Q: The target is ferredoxin from Pseudomonadota: MAVLSEVKMQSNPPTLITDGAGVEALCQSCGVCCSTFRISFYWGETTAAEGGFVPVELTEQMNLYRSCMKGSSQSKPRCIALAGNLGESVTCTVYENRPSPCREYDVFDAQGELNPRCNQARAKHGFEPLNVRFVPKTTA

The starting minibinder is: QKYEYEEIFRQEFQAKLKEASEKLGEEGMIEVYRKMRKFMENGGSSFAKHEAFDYLIEVVERYR

Predicted complex (target, then binder):
Amino acid sequence: MAVLSEVKMQSNPPTLITDGAGVEALCQSCGVCCSTFRISFYWGETTAAEGGFVPVELTEQMNLYRSCMKGSSQSKPRCIALAGNLGESVTCTVYENRPSPCREYDVFDAQGELNPRCNQARAKHGFEPLNVRFVPKTTA
Amino acid sequence: QKYEYEEIFRQEFQAKLKEASEKLGEEGMIEVYRKMRKFMENGGSSFAKHEAFDYLIEVVERYR
């Protein structure tokens, strides 16, 4: 019978992520949030509005105020801007112009723990959980 | 002007919340608040607030 302490402890130490480039690389090895969540935001974030930056042609209007990324609002979602293979190597073709849900998504919380949505989404896609922790490098 | 996205979100959310309250009444809003709180418990505040707003819009559009 497995004891609770063995079930609660991970056998391997977490991989340490130390800066934004590391977080980016982690997400590029995964991609599941881009294939799990509806990515909806204010339509004014699109290039249909002055000052907008999300390419409007990659979006669809949900209602008077809201747009979503094409592909993200369906039963088997996959954002149209996601290129590559889930769990292996992906890129966002509009990374510098991501809508607010993606741009503001905190992969790690203030304690350096992985956002539980990451591993919840990975489980839905049949991937092993990420065993990572954020520990910022000391900088000058 | 870039449309203060946080302020626009806040204003639109409050307006839609008021519309839902007017349509459902106090008792109907109990379930709405429960579901919106549930999104926050799933982690990821950036997605959670948009999920809550989309749910709220769906409630308003579904109720006549």

A: All structures and outcomes here are computed predictions of the binding interface, not measurements.

Q: What does the first round, S46A in the binder's third helix, do?

A: Predicted affinity stays about level. Ser46 hydrogen-bonds to the backbone of target Pro101 and Tyr105. Alanine gives up those bonds but still rests against target Pro101 and Glu104, so the hydroxyl seems dispensable. The starting design remains the template, the base for further replacements.

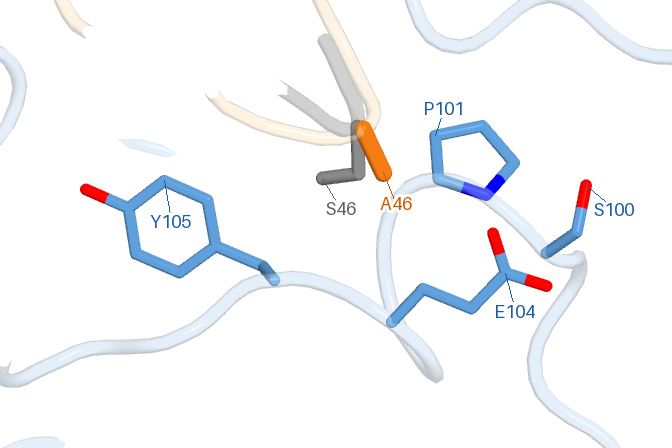
S46A near target Pro101, Glu104 and Tyr105, with the old side chain gray, the new one orange and target residues blue. Dashes in these pictures mark polar contacts in a single prediction; the description keeps to bonds found in a majority of the models.

Q: And D54K, further along that helix?

A: Predicted affinity decreases. Asp54 forms salt bridges with target Arg38 and Arg66 and a hydrogen bond with Ser40. The variant cannot be placed reliably, but a positive lysine between two arginines would probably be repelled. Aspartate stays.

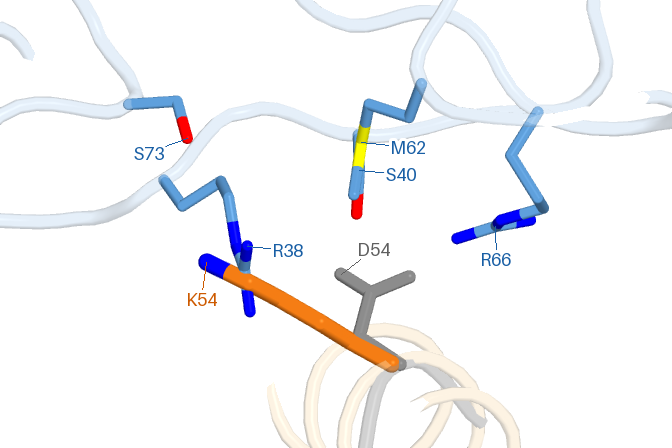
D54K, laid onto the template's pose, near target Arg38, Ser40 and Arg66.

Q: How does H50V, in the same helix, fare?

A: It lowers predicted affinity. His50 hydrogen-bonds to target Arg66, Ser100 and the backbone of Ser40, and leans on Pro101. The variant's position is uncertain, but valine's short, nonpolar side chain could make none of those hydrogen bonds. The template keeps histidine.

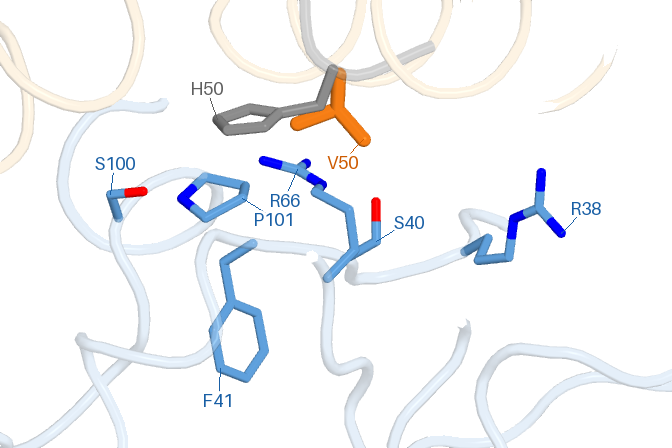
H50V near target Ser40, Arg66, Ser100 and Pro101.

Q: What about F47L, one turn earlier?

A: Predicted affinity hardly moves. Phe47 sits against target Phe37, Pro101 and Tyr105. Leucine loses the proline but keeps both aromatic partners, suggesting that a smaller hydrophobic side chain can serve this patch. The template is unchanged.

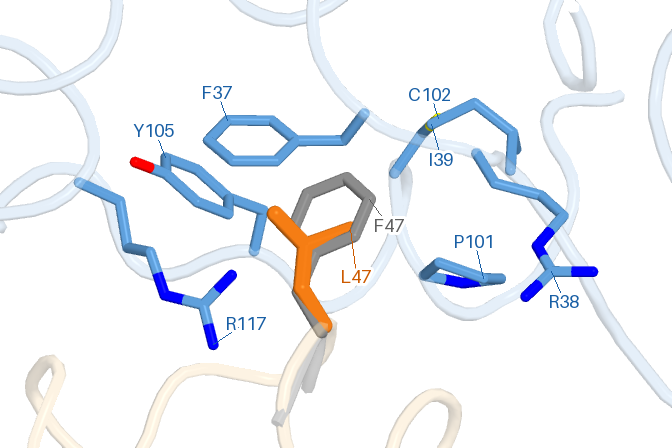
F47L near target Phe37, Pro101 and Tyr105.

Q: What comes of E58N, late in the third helix?

A: A decrease in predicted affinity, so it is set aside. Glu58 forms a salt bridge with target Arg38, which the shorter, neutral asparagine cannot do. That is a plausible cause, though the variant has no dependable pose to confirm it.

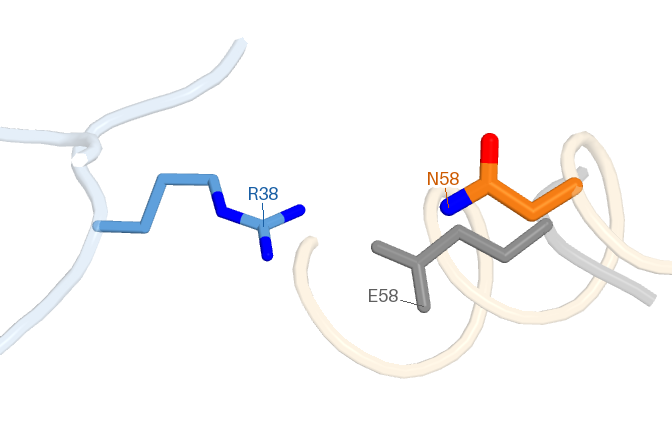
E58N near target Arg38.

Q: How does K16F/G44P/S46A turn out?

A: Predicted affinity increases, and this becomes the template. In the first helix, Lys16 has no steady partner, whereas phenylalanine reaches target Tyr65. In the loop before the third helix, binder Gly44 only grazes target Asn115, whereas proline nestles against Phe37, Tyr105 and Arg117 and may stiffen the loop. Ala46 touches target Glu104 and Tyr105.

The added packing seems to outweigh a few lost contacts, including His50's bond to target Ser100. S46A is neutral alone, which points toward the other replacements without separating them.

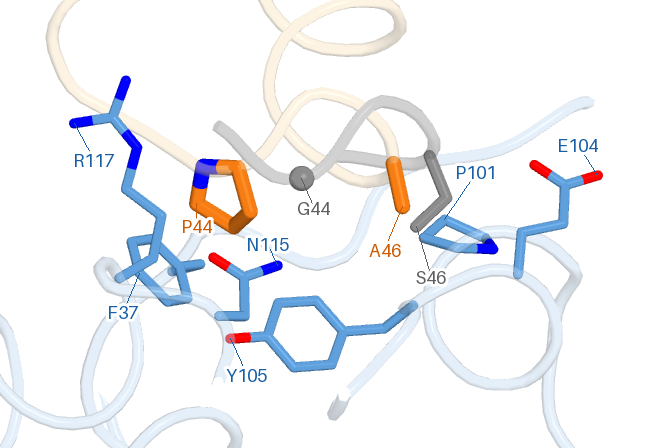
S46A and G44P near target Phe37, Glu104, Tyr105 and Arg117.

Q: What does S45E do at the start of the third helix?

A: It raises predicted affinity and is carried forward. Neither serine nor glutamate holds a steady contact with the target, so contacts do not explain the gain. A negative charge can stabilize the beginning of a helix, which is one possibility.

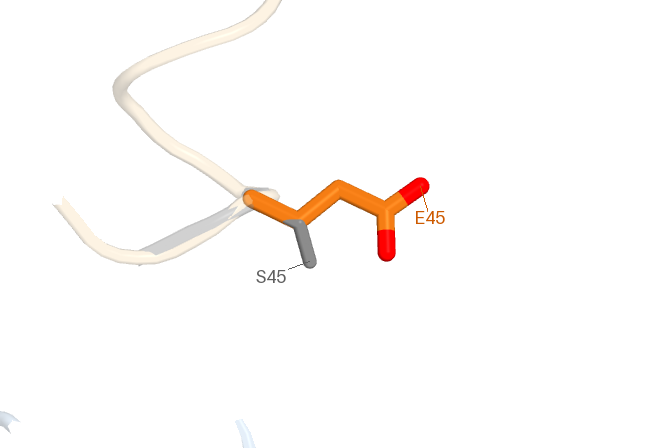
S45E, with no target residue close enough to be drawn.

Q: And Y5P/G43Q?

A: Predicted affinity decreases sharply, and the pair is dropped. Tyr5, in the first helix, lies against target Tyr42, Glu45 and Phe53, while Gly43, in the loop, bonds through its backbone to target Arg117. No reliable pose emerges. Proline removes the aromatic ring and may distort the helix, but glutamine's share of the loss is unknown.

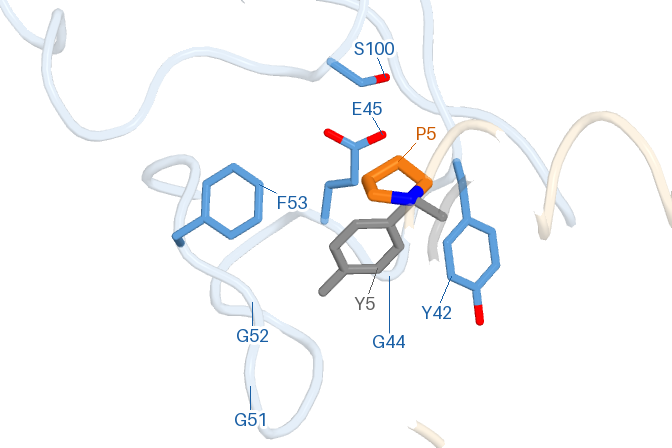
Y5P, laid onto the template's pose, near target Tyr42, Glu45 and Phe53.

Q: What happens with F16L/G43W?

A: Predicted affinity goes down. Leucine loses Phe16's contact with target Tyr65. Trp43 keeps the backbone bond to target Arg117 and adds packing with Phe37 and Arg38. Elsewhere some contacts appear, while binder Arg64 loses a hydrogen bond to Tyr65. Weaker contact with that tyrosine may be responsible, though tryptophan's bulk could also contribute. Neither replacement is kept.

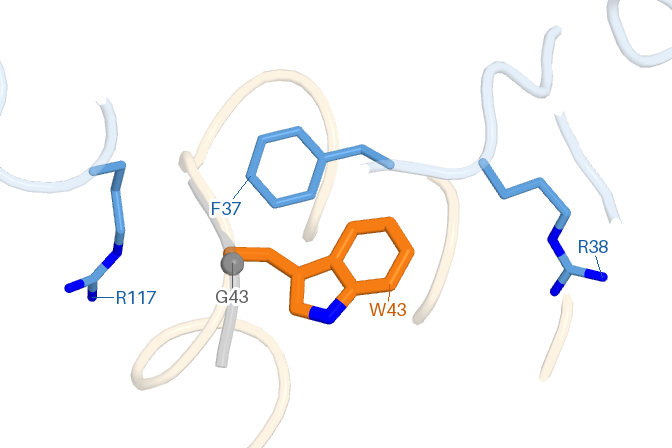
G43W near target Phe37, Arg38 and Arg117.

Q: How does H50Q compare with the template?

A: Its predicted affinity is lower, so histidine stays. Glutamine preserves the packing with target Ser40 and Pro101 and the hydrogen bond to Arg66, but not the bond to Ser40's backbone. Other contacts shift too. Taken with valine, this suggests the site favors histidine's particular shape and hydrogen bonding.

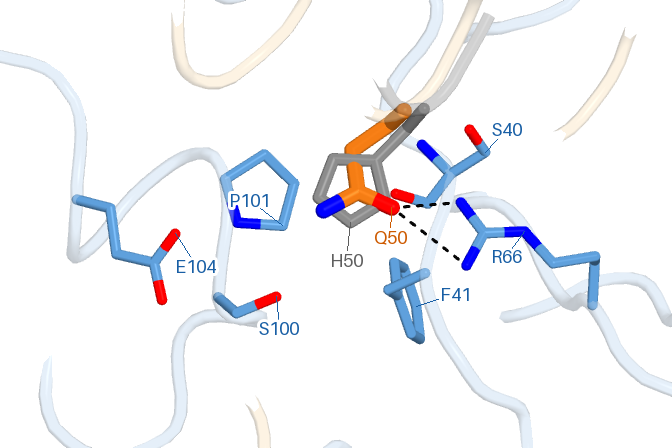
H50Q near target Ser40, Arg66 and Pro101.

Q: What is the result of Y5F/F53Y?

A: A large decrease in predicted affinity. The pair removes a hydroxyl from Tyr5, beside target Tyr42, Glu45 and Phe53, and adds one to the binder's own Phe53, which meets target Arg66 from the third helix. Both changes look conservative, yet the modelled placement becomes unreliable. Either could be responsible, and neither is adopted.

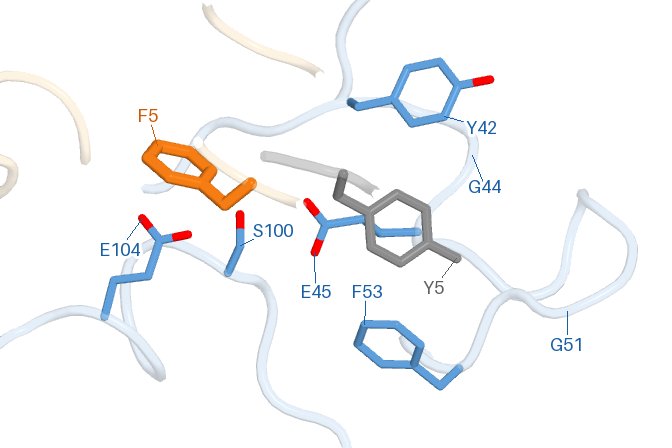
Y5F, laid onto the template's pose, near target Tyr42, Glu45 and Phe53.

Q: And E41S/F47W/H50W?

A: Predicted affinity falls steeply, so the template stands. Glu41, in the second helix, bonds to target Arg117 through its backbone, which serine could also do. Phe47 fills the patch of target Phe37, Ile39, Pro101, Cys102 and Tyr105, and His50 sits next to it. Two tryptophans may overcrowd this area, but without a trustworthy pose that is only an inference.

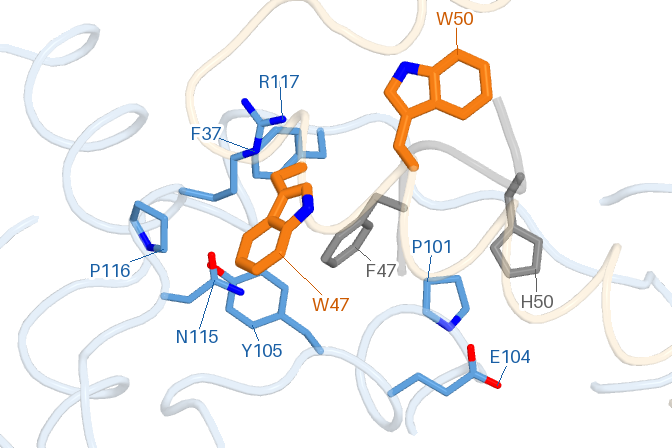
F47W and H50W, laid onto the template's pose, near target Phe37, Pro101 and Tyr105.

Q: Where does Y5Q/E61L lead?

A: To much lower predicted affinity, and it is discarded. Glutamine removes Tyr5's ring from beside target Tyr42 and Phe53, while Glu61, late in the third helix, only brushes target Asn63 and Tyr65. The variant's pose is uncertain. Losing Tyr5 seems the likelier cause, although it is never replaced alone.

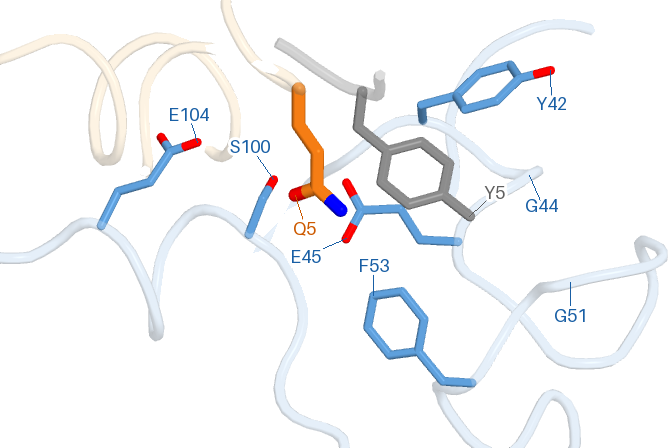
Y5Q, laid onto the template's pose, near target Tyr42, Glu45 and Phe53.

Q: What about F16L/N42S/H50F?

A: Predicted affinity decreases greatly, leaving no credible pose, and the template holds. Asn42, ending the second helix, has only glancing contact with target Phe37, Arg117 and Lys124. Leucine removes the ring that meets target Tyr65, and phenylalanine cannot supply His50's hydrogen bonds to Ser40 and Arg66. Both fit earlier losses, but their shares cannot be separated.

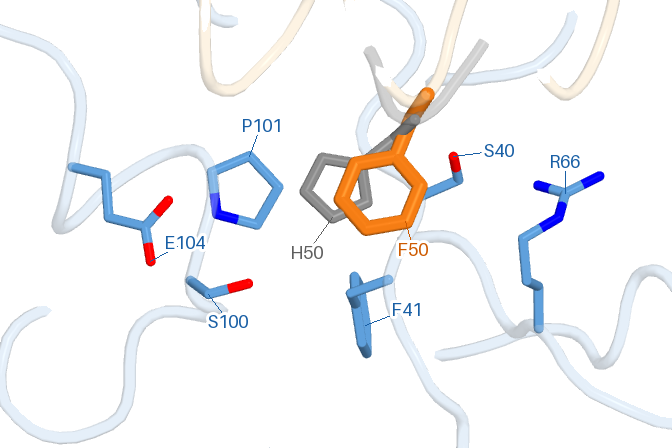
H50F near target Ser40, Arg66 and Pro101.

Q: What does E12Q do in the first helix?

A: Predicted affinity increases, making this the template. Glu12 just skims target Tyr42, and glutamine skims both Tyr42 and Tyr65, while binder Arg64 loses its bond to Tyr65. These contacts hardly explain the gain. A neutral side chain may simply sit more comfortably beside the rings.

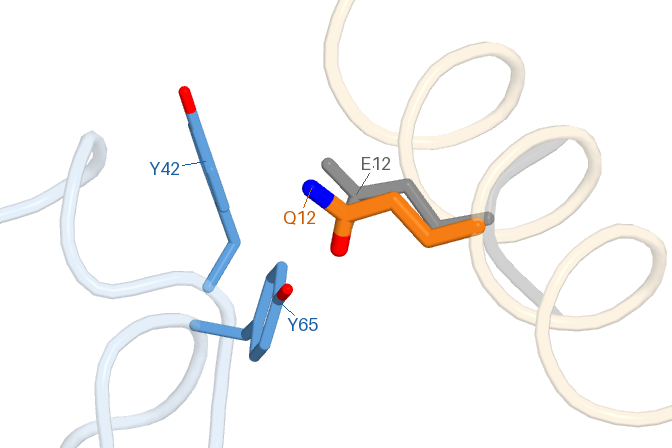
E12Q near target Tyr42 and Tyr65.

Q: And G43L/F53L?

A: Predicted affinity rises, and both are kept. Leu43 retains the backbone bond to target Arg117 and adds a hydrophobic contact with Phe37. Leu53 rests against target Arg66, as phenylalanine does. Binder Glu51 also gains a salt bridge with target Arg38, while Phe47 loses touch with Cys102. Fuller coverage of Phe37 may help, but tryptophan reaches it too in a losing pair, and neither leucine is tried alone.

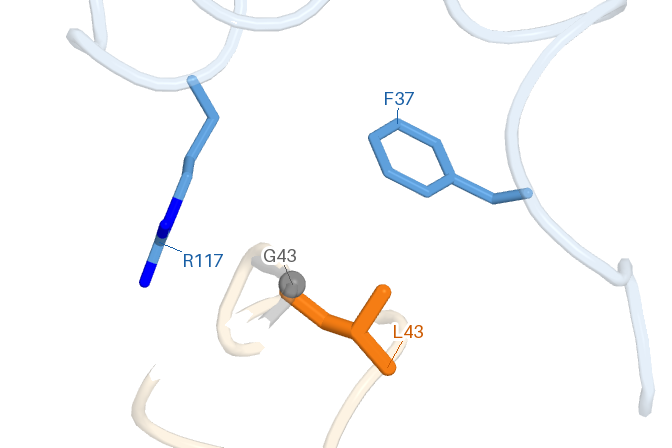
G43L near target Phe37 and Arg117.

Q: Which design is best overall?

A: The one carrying E12Q/K16F/G43L/G44P/S45E/S46A/F53L, with a confidently modelled interface and far higher predicted affinity than the start: QKYEYEEIFRQQFQAFLKEASEKLGEEGMIEVYRKMRKFMENLPEAFAKHEALDYLIEVVERYR

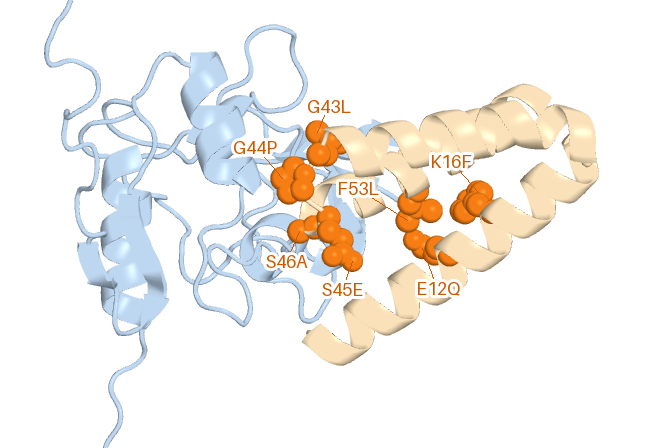
The final complex, with the target pale blue, the binder pale orange and side chains that differ from the start as orange spheres.

Q: What does this target want from a binder?

A: The predictions favor a polar center with hydrophobic packing around it. Binder His50 hydrogen-bonds to target Ser40 and Arg66, and Asp54 bridges target Arg38 and Arg66. Glu51 also pairs with Arg38, and Lys49 with target Glu104. Glutamate is favored over asparagine at position 58, although its salt bridge is absent from the final model.

Binder Leu43, Pro44 and Phe47 cover the patch around target Phe37 and Tyr105, with leucine tolerated at 47 and alanine sufficient at 46. Nearby backbone groups hold target Arg117. Tyr5 and Ile8 meet target Tyr42, Phe16 and Ile57 meet Tyr65, and Leu53 lies against Arg66. Gln12 and Glu45 are favored for less clear reasons.

The predictions argue against a positive charge at binder position 54 and against replacing His50. On weaker evidence from combined replacements, they also discourage changing Tyr5, shrinking Phe16 or crowding the interface with tryptophan.